The target was a bacterial protein containing a DUF1653 domain, and the binder was a nanobody, numbered here sequentially along its chain.

Target sequence: MSDLITPGKYMHYKGNVYEVLGTAKHSETEEDLVLYFPAKTPGQLWVRPLAMFLEYIELNGEKTQRFKKIQ

Starting nanobody: QVQLQESGGGVVGPGGSLRLACAFSGRSASEFNAAWFRQTPGEERDFVAAIFRIRDATSYGDFVEGRFTITRDNAKNTVNLQMNFLKPEDTADYYCAASERGTLRRSYAYWGQGTQVTVSS

Here is the predicted structure of the unmutated complex.
Amino acid sequence: MSDLITPGKYMHYKGNVYEVLGTAKHSETEEDLVLYFPAKTPGQLWVRPLAMFLEYIELNGEKTQRFKKIQ
Amino acid sequence: QVQLQESGGGVVGPGGSLRLACAFSGRSASEFNAAWFRQTPGEERDFVAAIFRIRDATSYGDFVEGRFTITRDNAKNTVNLQMNFLKPEDTADYYCAASERGTLRRSYAYWGQGTQVTVSS
Repeated sequence: MSDLITPGKYMHYKGNVYEVLGTAKHSETEEDLVLYFPAKTPGQLWVRPLAMFLEYIELNGEKTQRFKKIQ
Repeated sequence: QVQLQESGGGVVGPGGSLRLACAFSGRSASEFNAAWFRQTPGEERDFVAAIFRIRDATSYGDFVEGRFTITRDNAKNTVNLQMNFLKPEDTADYYCAASERGTLRRSYAYWGQGTQVTVSS
């Protein structure tokens, strides 16, 4: 069963590029988190809720991915 | 215990619209990440759309191309999928699913029985 997210490069809708390493489960809340970092600062690992990474937003009336996989 | 029941499927011409509903019983839809998947015979289920507990954030499969909208209606205890500009390729069984906390596909533990959508010609 494939996941909704795969490791690789993603572009934020404002143009910045990030590397996704994978996902983790928050041990206290059990929510899924994405592990990623800005391409400009390798090694500075960030997390955010996976739902917030996967979301579509509305820009000028059009649904747009907040982070779109580019590789 | 939570049970999910889909409705709203049917036959429609290309370019048409349908609105699917997933009724939650036993527990509130607001307690779950909810999603729609679709399946054609002999294939794995494809992700269509999800609405998450966190901020009601939404996500869609690439093939949706802006044509579908998922919403949560707490008053009716439903999760709905508005499908516009339907194509023959959208013909499938559509399944509602729910997850208590996880967002990954494998986290969806509760499933409905499915509703058929057929886009003819």

The site combined a helical patch (L50, A51, M52, L54), strand residues including E30, D32 and Y56, and the N-terminal loop around D3 and L4. The nanobody's CDR2 lay against the helix and Y56, while CDR3 reached E30, D32 and the N-terminus. Every structure and binding effect described here was a computational prediction, not a measurement. Each step was compared with the parent sequence, the best design up to that point.

The first swap, R53S, shortened a CDR2 arginine that had no steady contact with the target. Where it was made, predicted affinity fell steeply, and no reliable binding pose emerged. The contacts did not explain the loss.

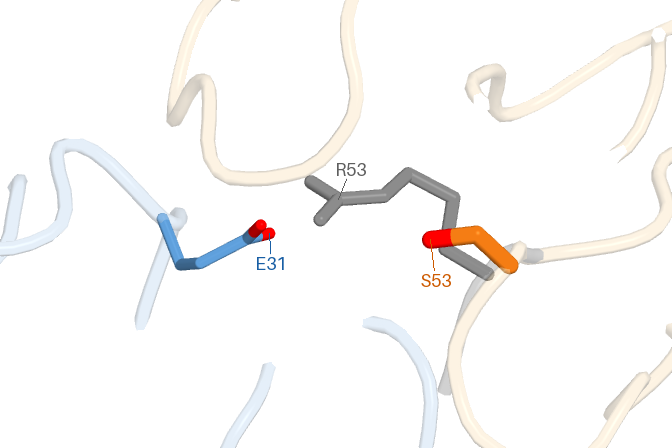
R53S near target E31, overlaid on the parent's pose, with the old side chain gray, the new one orange and target residues blue. Dashes in these pictures mark polar contacts in a single prediction; the description keeps to bonds found in a majority of the models.

T103V altered a CDR3 threonine that touched target A51 and hydrogen-bonded to D32 through both backbone and side chain. The computed outcome was positive for binding, and the variant became the parent sequence. Valine kept the backbone bond and packed against D32 and L50. Nearby, binder R101 traded its E30 salt bridge for a bond to the T29 backbone, and binder L104 lost its bond to D32. Valine has threonine's shape without the hydroxyl, which probably suited the nonpolar surface of L50.

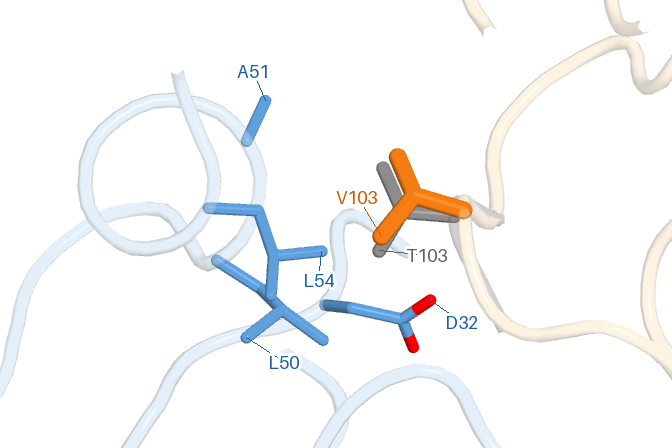
T103V with target D32, L50, A51 and L54.

F52M replaced a CDR2 ring resting on target A51 and L54. Relative to the parent sequence, predicted affinity was greatly lowered, and the complex could not be placed with confidence. Methionine is hydrophobic but flexible, and may have been a poor substitute for a rigid, flat ring.

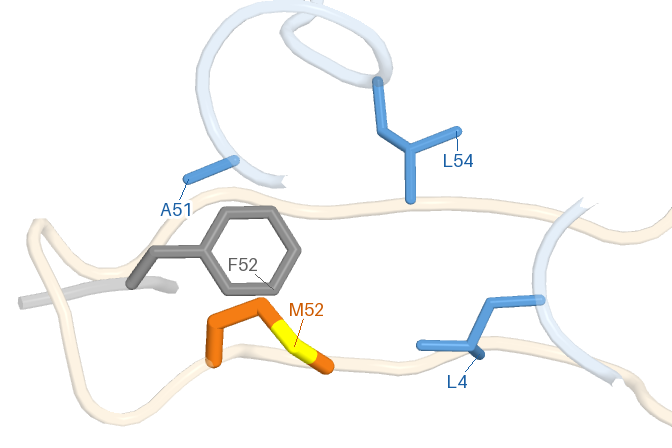
F52M with target L4, A51 and L54.

F52I changed the same ring, together with S107H at a CDR3 serine that only grazed target D32. Carrying both, the binder was expected to attach far less firmly, and it found no convincing pose. The earlier methionine result cast suspicion on the missing ring, although histidine could have contributed.

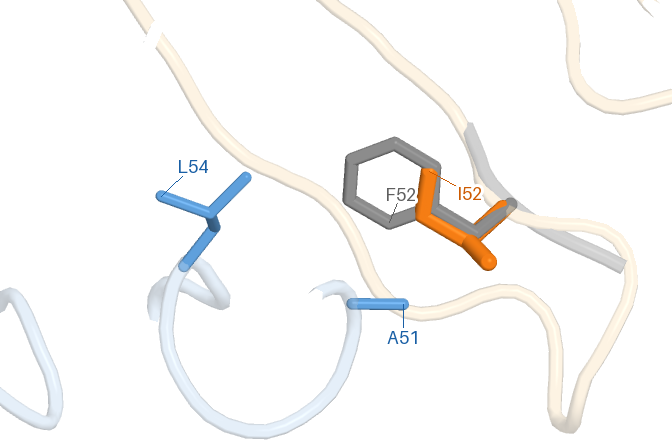
F52I overlaid on the parent's pose, with target A51 and L54.

R55K changed a CDR2 arginine that lay on target M52 and formed a salt bridge with E55, close to the like-charged R66. With lysine there, predicted affinity was essentially preserved, and the parent stood. Only the M52 contact remained. Losing the attraction may have been offset by escaping the repulsion.

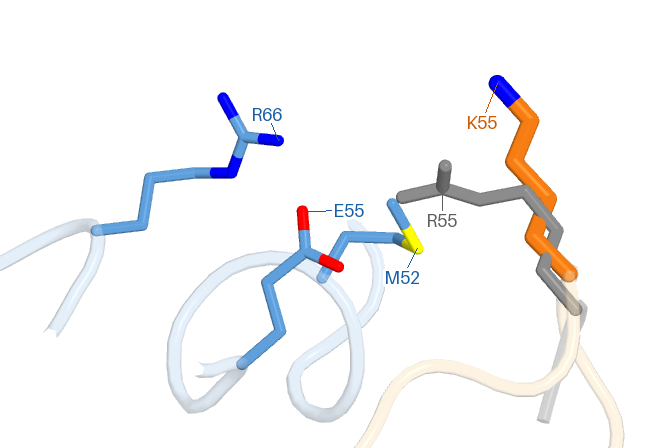
R55K with target M52, E55 and R66.

The next step paired S59L with L104F. The CDR2 serine had touched target L54 and hydrogen-bonded to its backbone, while the CDR3 leucine had lain against D32 and L50. The computed effect on binding was favorable, and both swaps entered the parent sequence. L59 packed on L54 and Y56, and F104 added M1, S2, L4 and T23 to the old leucine's partners. Broader nonpolar burial probably outweighed the lost hydrogen bond and the lost contacts of binder F47 with L4 and F52 with L54, though neither swap could be credited alone.

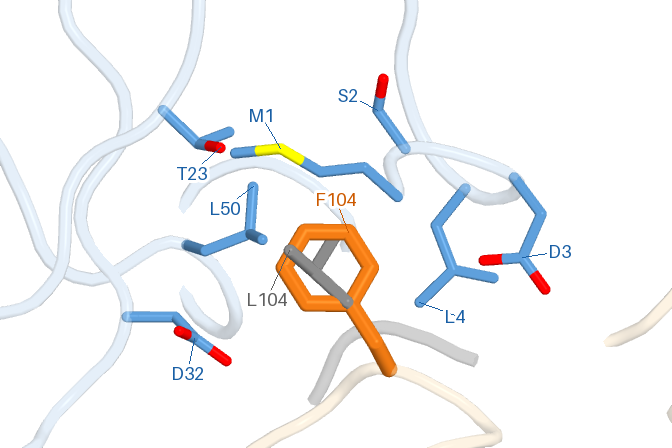
L104F with target M1, S2, D3, L4, T23, D32 and L50.

T58I and R105L came together, at a CDR2 threonine bonded backbone to backbone with target Y56 and a CDR3 arginine that by then had no steady partner. Predicted affinity was neither clearly raised nor lowered, so the pair was left behind. The backbone bond survived, as it needed no particular side chain. L105 reached M1 and binder A57 touched A51, without evident net benefit.

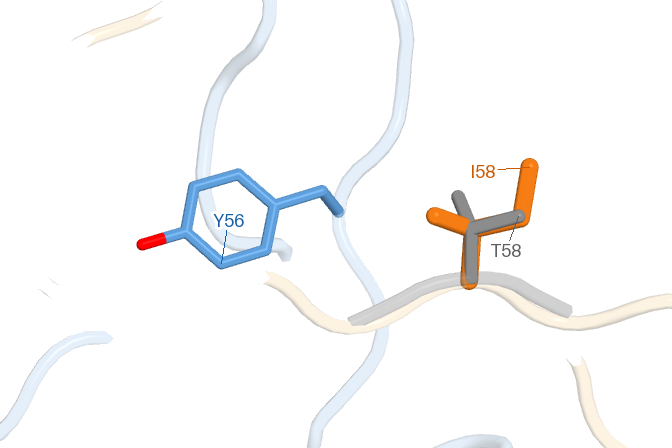
T58I with target Y56.

G102S gave a side chain to a CDR3 glycine that just brushed target D32. The binder was expected to hold with about equal firmness, and the parent was retained. Serine hydrogen-bonded to D32, and binder V103 and R105 reached L4, but a salt bridge that the parent made between its R53 and target E31 disappeared. The new bond may only have repaid the cost of displacing water.

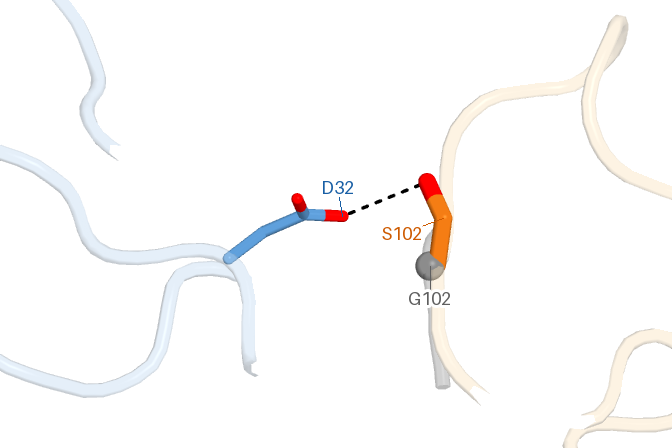
G102S with target D32.

F52Y added a hydroxyl to the ring on target A51, while F104L removed the ring spanning the N-terminus, T23, D32 and L50. Where both were made, predicted affinity dropped sharply, with no dependable pose. Leucine had served at 104 in earlier parents, so a poorly accommodated tyrosine hydroxyl was a plausible cause, perhaps compounded by reduced CDR3 packing.

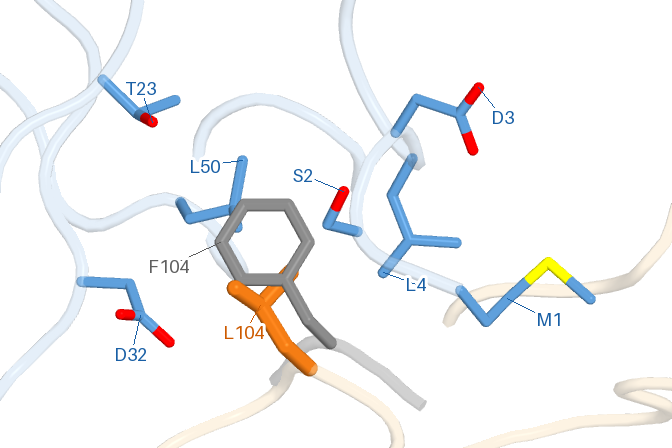
F104L with target M1, S2, D3, L4, T23, D32 and L50.

T58I, at the backbone link to target Y56, was next combined with R101K, at the CDR3 arginine that touched E30 and bonded to the T29 backbone. The computed outcome was flat, and neither swap was adopted. I58 kept its link, while K101 stayed on E30 without the T29 bond. Lysine's similar length and charge apparently sufficed.

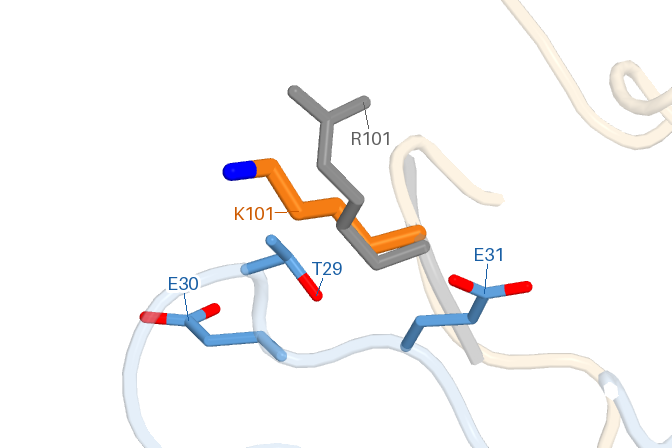
R101K with target T29, E30 and E31.

I54L reshaped a CDR2 side chain lying on target P49 and M52, and R101E reversed the charge beside T29 and E30. Predicted affinity was much lower than the parent's, and the pose became uncertain. Glutamate was probably repelled by the acidic stretch from E30 to D32, but leucine's different branching might also have spoiled the fit.

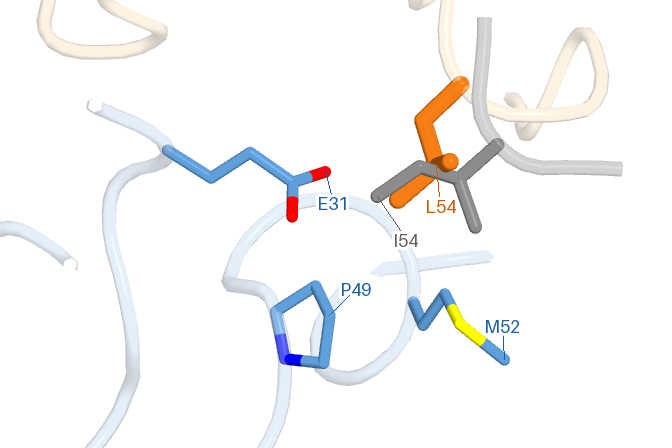
I54L with target E31, P49 and M52.

L59K put a charge on the residue covering target L54 and Y56, and was accompanied by R101K beside T29 and E30. Carrying these, the binder was expected to grip far more weakly, and no trustworthy pose was found. Since K101 had already been tolerated, the likelier cause was the cost of burying K59 against a nonpolar patch.

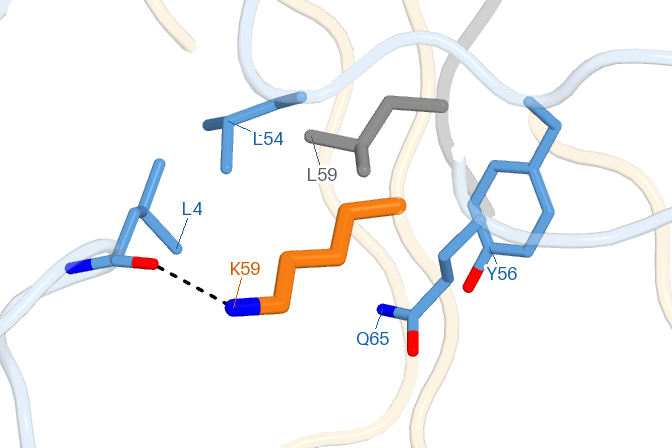
L59K with target L4, L54, Y56 and Q65.

F52D and F104M replaced both the ring on target A51 and the ring reaching from L50 to the N-terminus. With these swaps, predicted affinity plunged. D52 still touched A51 but sat near the like-charged E31, binder I54 left P49 and M52, and M104 kept only D32 and L50. Repulsion and thinner packing probably both counted, despite a new salt bridge from binder R55 to E31.

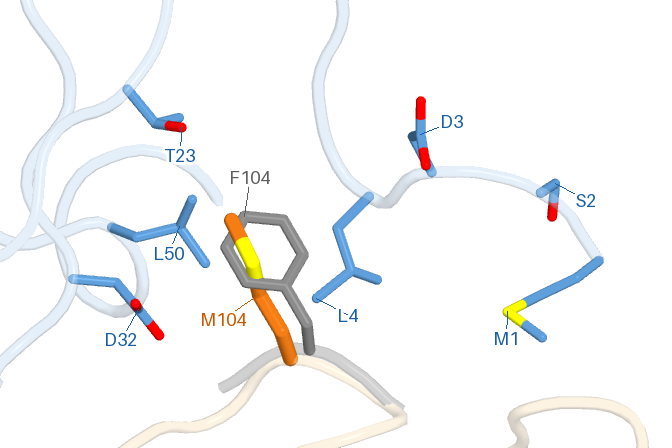
F104M with target M1, S2, D3, L4, T23, D32 and L50.

R101K and R105L were then combined, changing the arginine at target T29 and E30 and the arginine without a steady partner. The computed result was a gain in binding, and this variant became the parent sequence. K101 bonded to the T29 backbone, while L105 packed on D3 and L4 and hydrogen-bonded to D3 through its backbone. This anchoring may have outweighed F104's lost contacts with S2 and L4 and the lost bridge from binder R53 to E31. Each swap had been neutral alongside T58I, so either they worked together or isoleucine had masked a benefit.

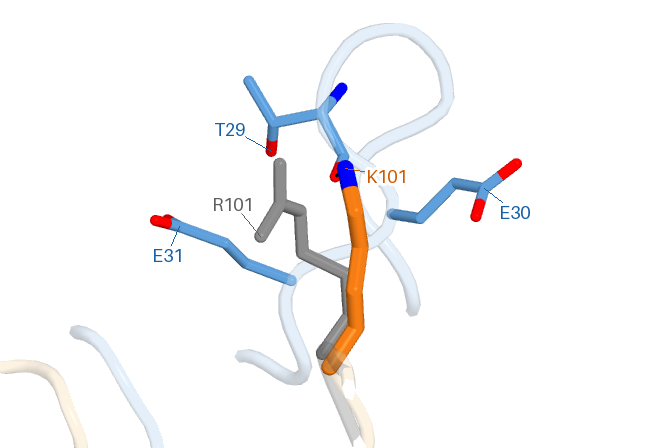
R101K with target T29, E30 and E31.

A29S, at a CDR1 alanine with no steady target contact, was paired with T58I at the link to target Y56. Predicted affinity was lowered, and the parent was kept. S29 gained no partner and I58 held its backbone bond. Binder L59 and L105 lost L4, while F104 regained it and framework F37 and F47 touched M1. That rearrangement may have been costly, but it could not be traced to either swap.

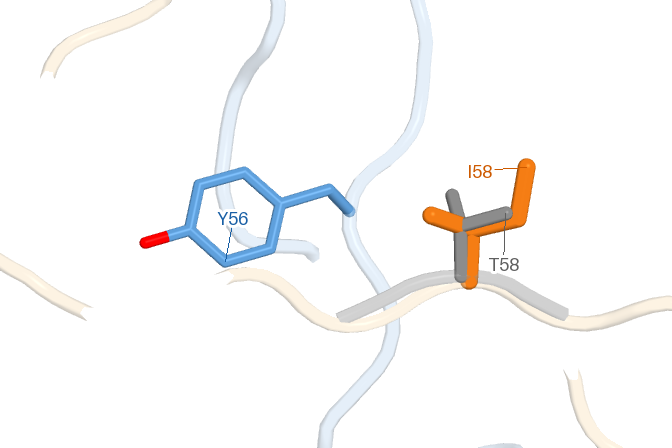
T58I with target Y56.

F52I, at the ring on target A51, was combined with L105P, at the leucine holding D3 and L4. The binder was expected to attach much less firmly, and the variant was rejected. I52 still touched A51, but binder I54 lost P49 and L59 lost L4 and Y56. P105 touched only M1 and made no bond to D3, consistent with proline's lack of a backbone NH. Both swaps could have contributed.

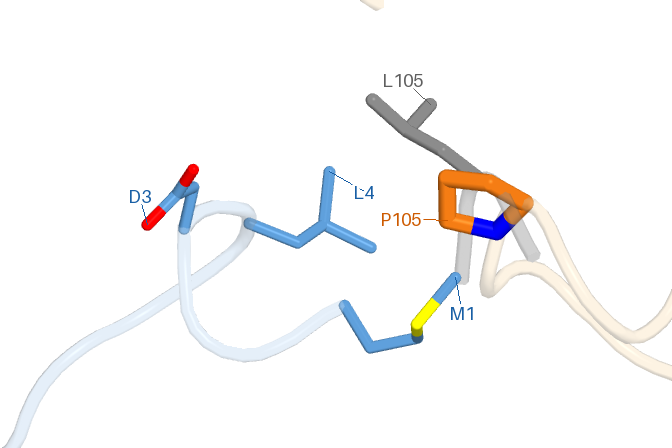
L105P with target M1, D3 and L4.

The best design overall carried S59L, R101K, T103V, L104F and R105L. It was predicted to bind far better than the starting nanobody, with a moderately confident interface.

Final nanobody: QVQLQESGGGVVGPGGSLRLACAFSGRSASEFNAAWFRQTPGEERDFVAAIFRIRDATLYGDFVEGRFTITRDNAKNTVNLQMNFLKPEDTADYYCAASEKGVFLRSYAYWGQGTQVTVSS

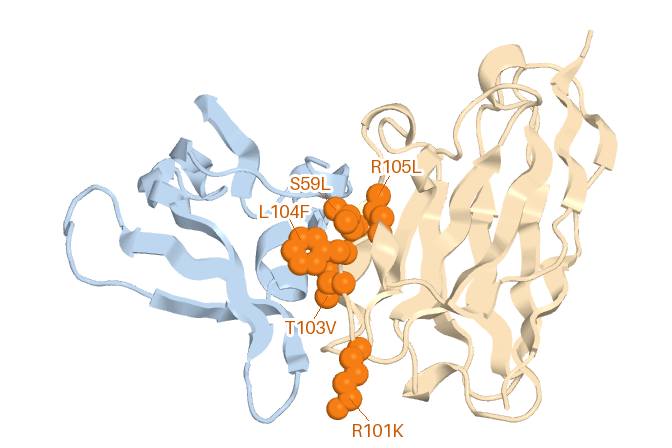
The whole final complex, with the target pale blue, the binder pale orange and the side chains that differ from the start as orange spheres.

The predictions favored nonpolar side chains over the target's helix and N-terminus. In CDR2 that meant phenylalanine at 52 on A51, isoleucine at 54 on P49 and M52, and leucine at 59 against L4, L54 and Y56. In CDR3 it meant valine at 103 on L50, phenylalanine at 104 across D3, T23, D32 and L50, and leucine at 105 on D3 and L4, although several of these preferences rested on paired swaps. Backbone hydrogen bonds from binder 58 to Y56, 103 to D32, and 105 and 106 to D3 held the loops in place. Positive residues suited the acidic rim, with lysine or arginine at 55 and 101, R106 paired with D3, and R53 retained despite its inconstant contacts. The predictions argued against replacing F52 and, less directly, against a charge at 59, acids near target E30 and E31, and proline at 105.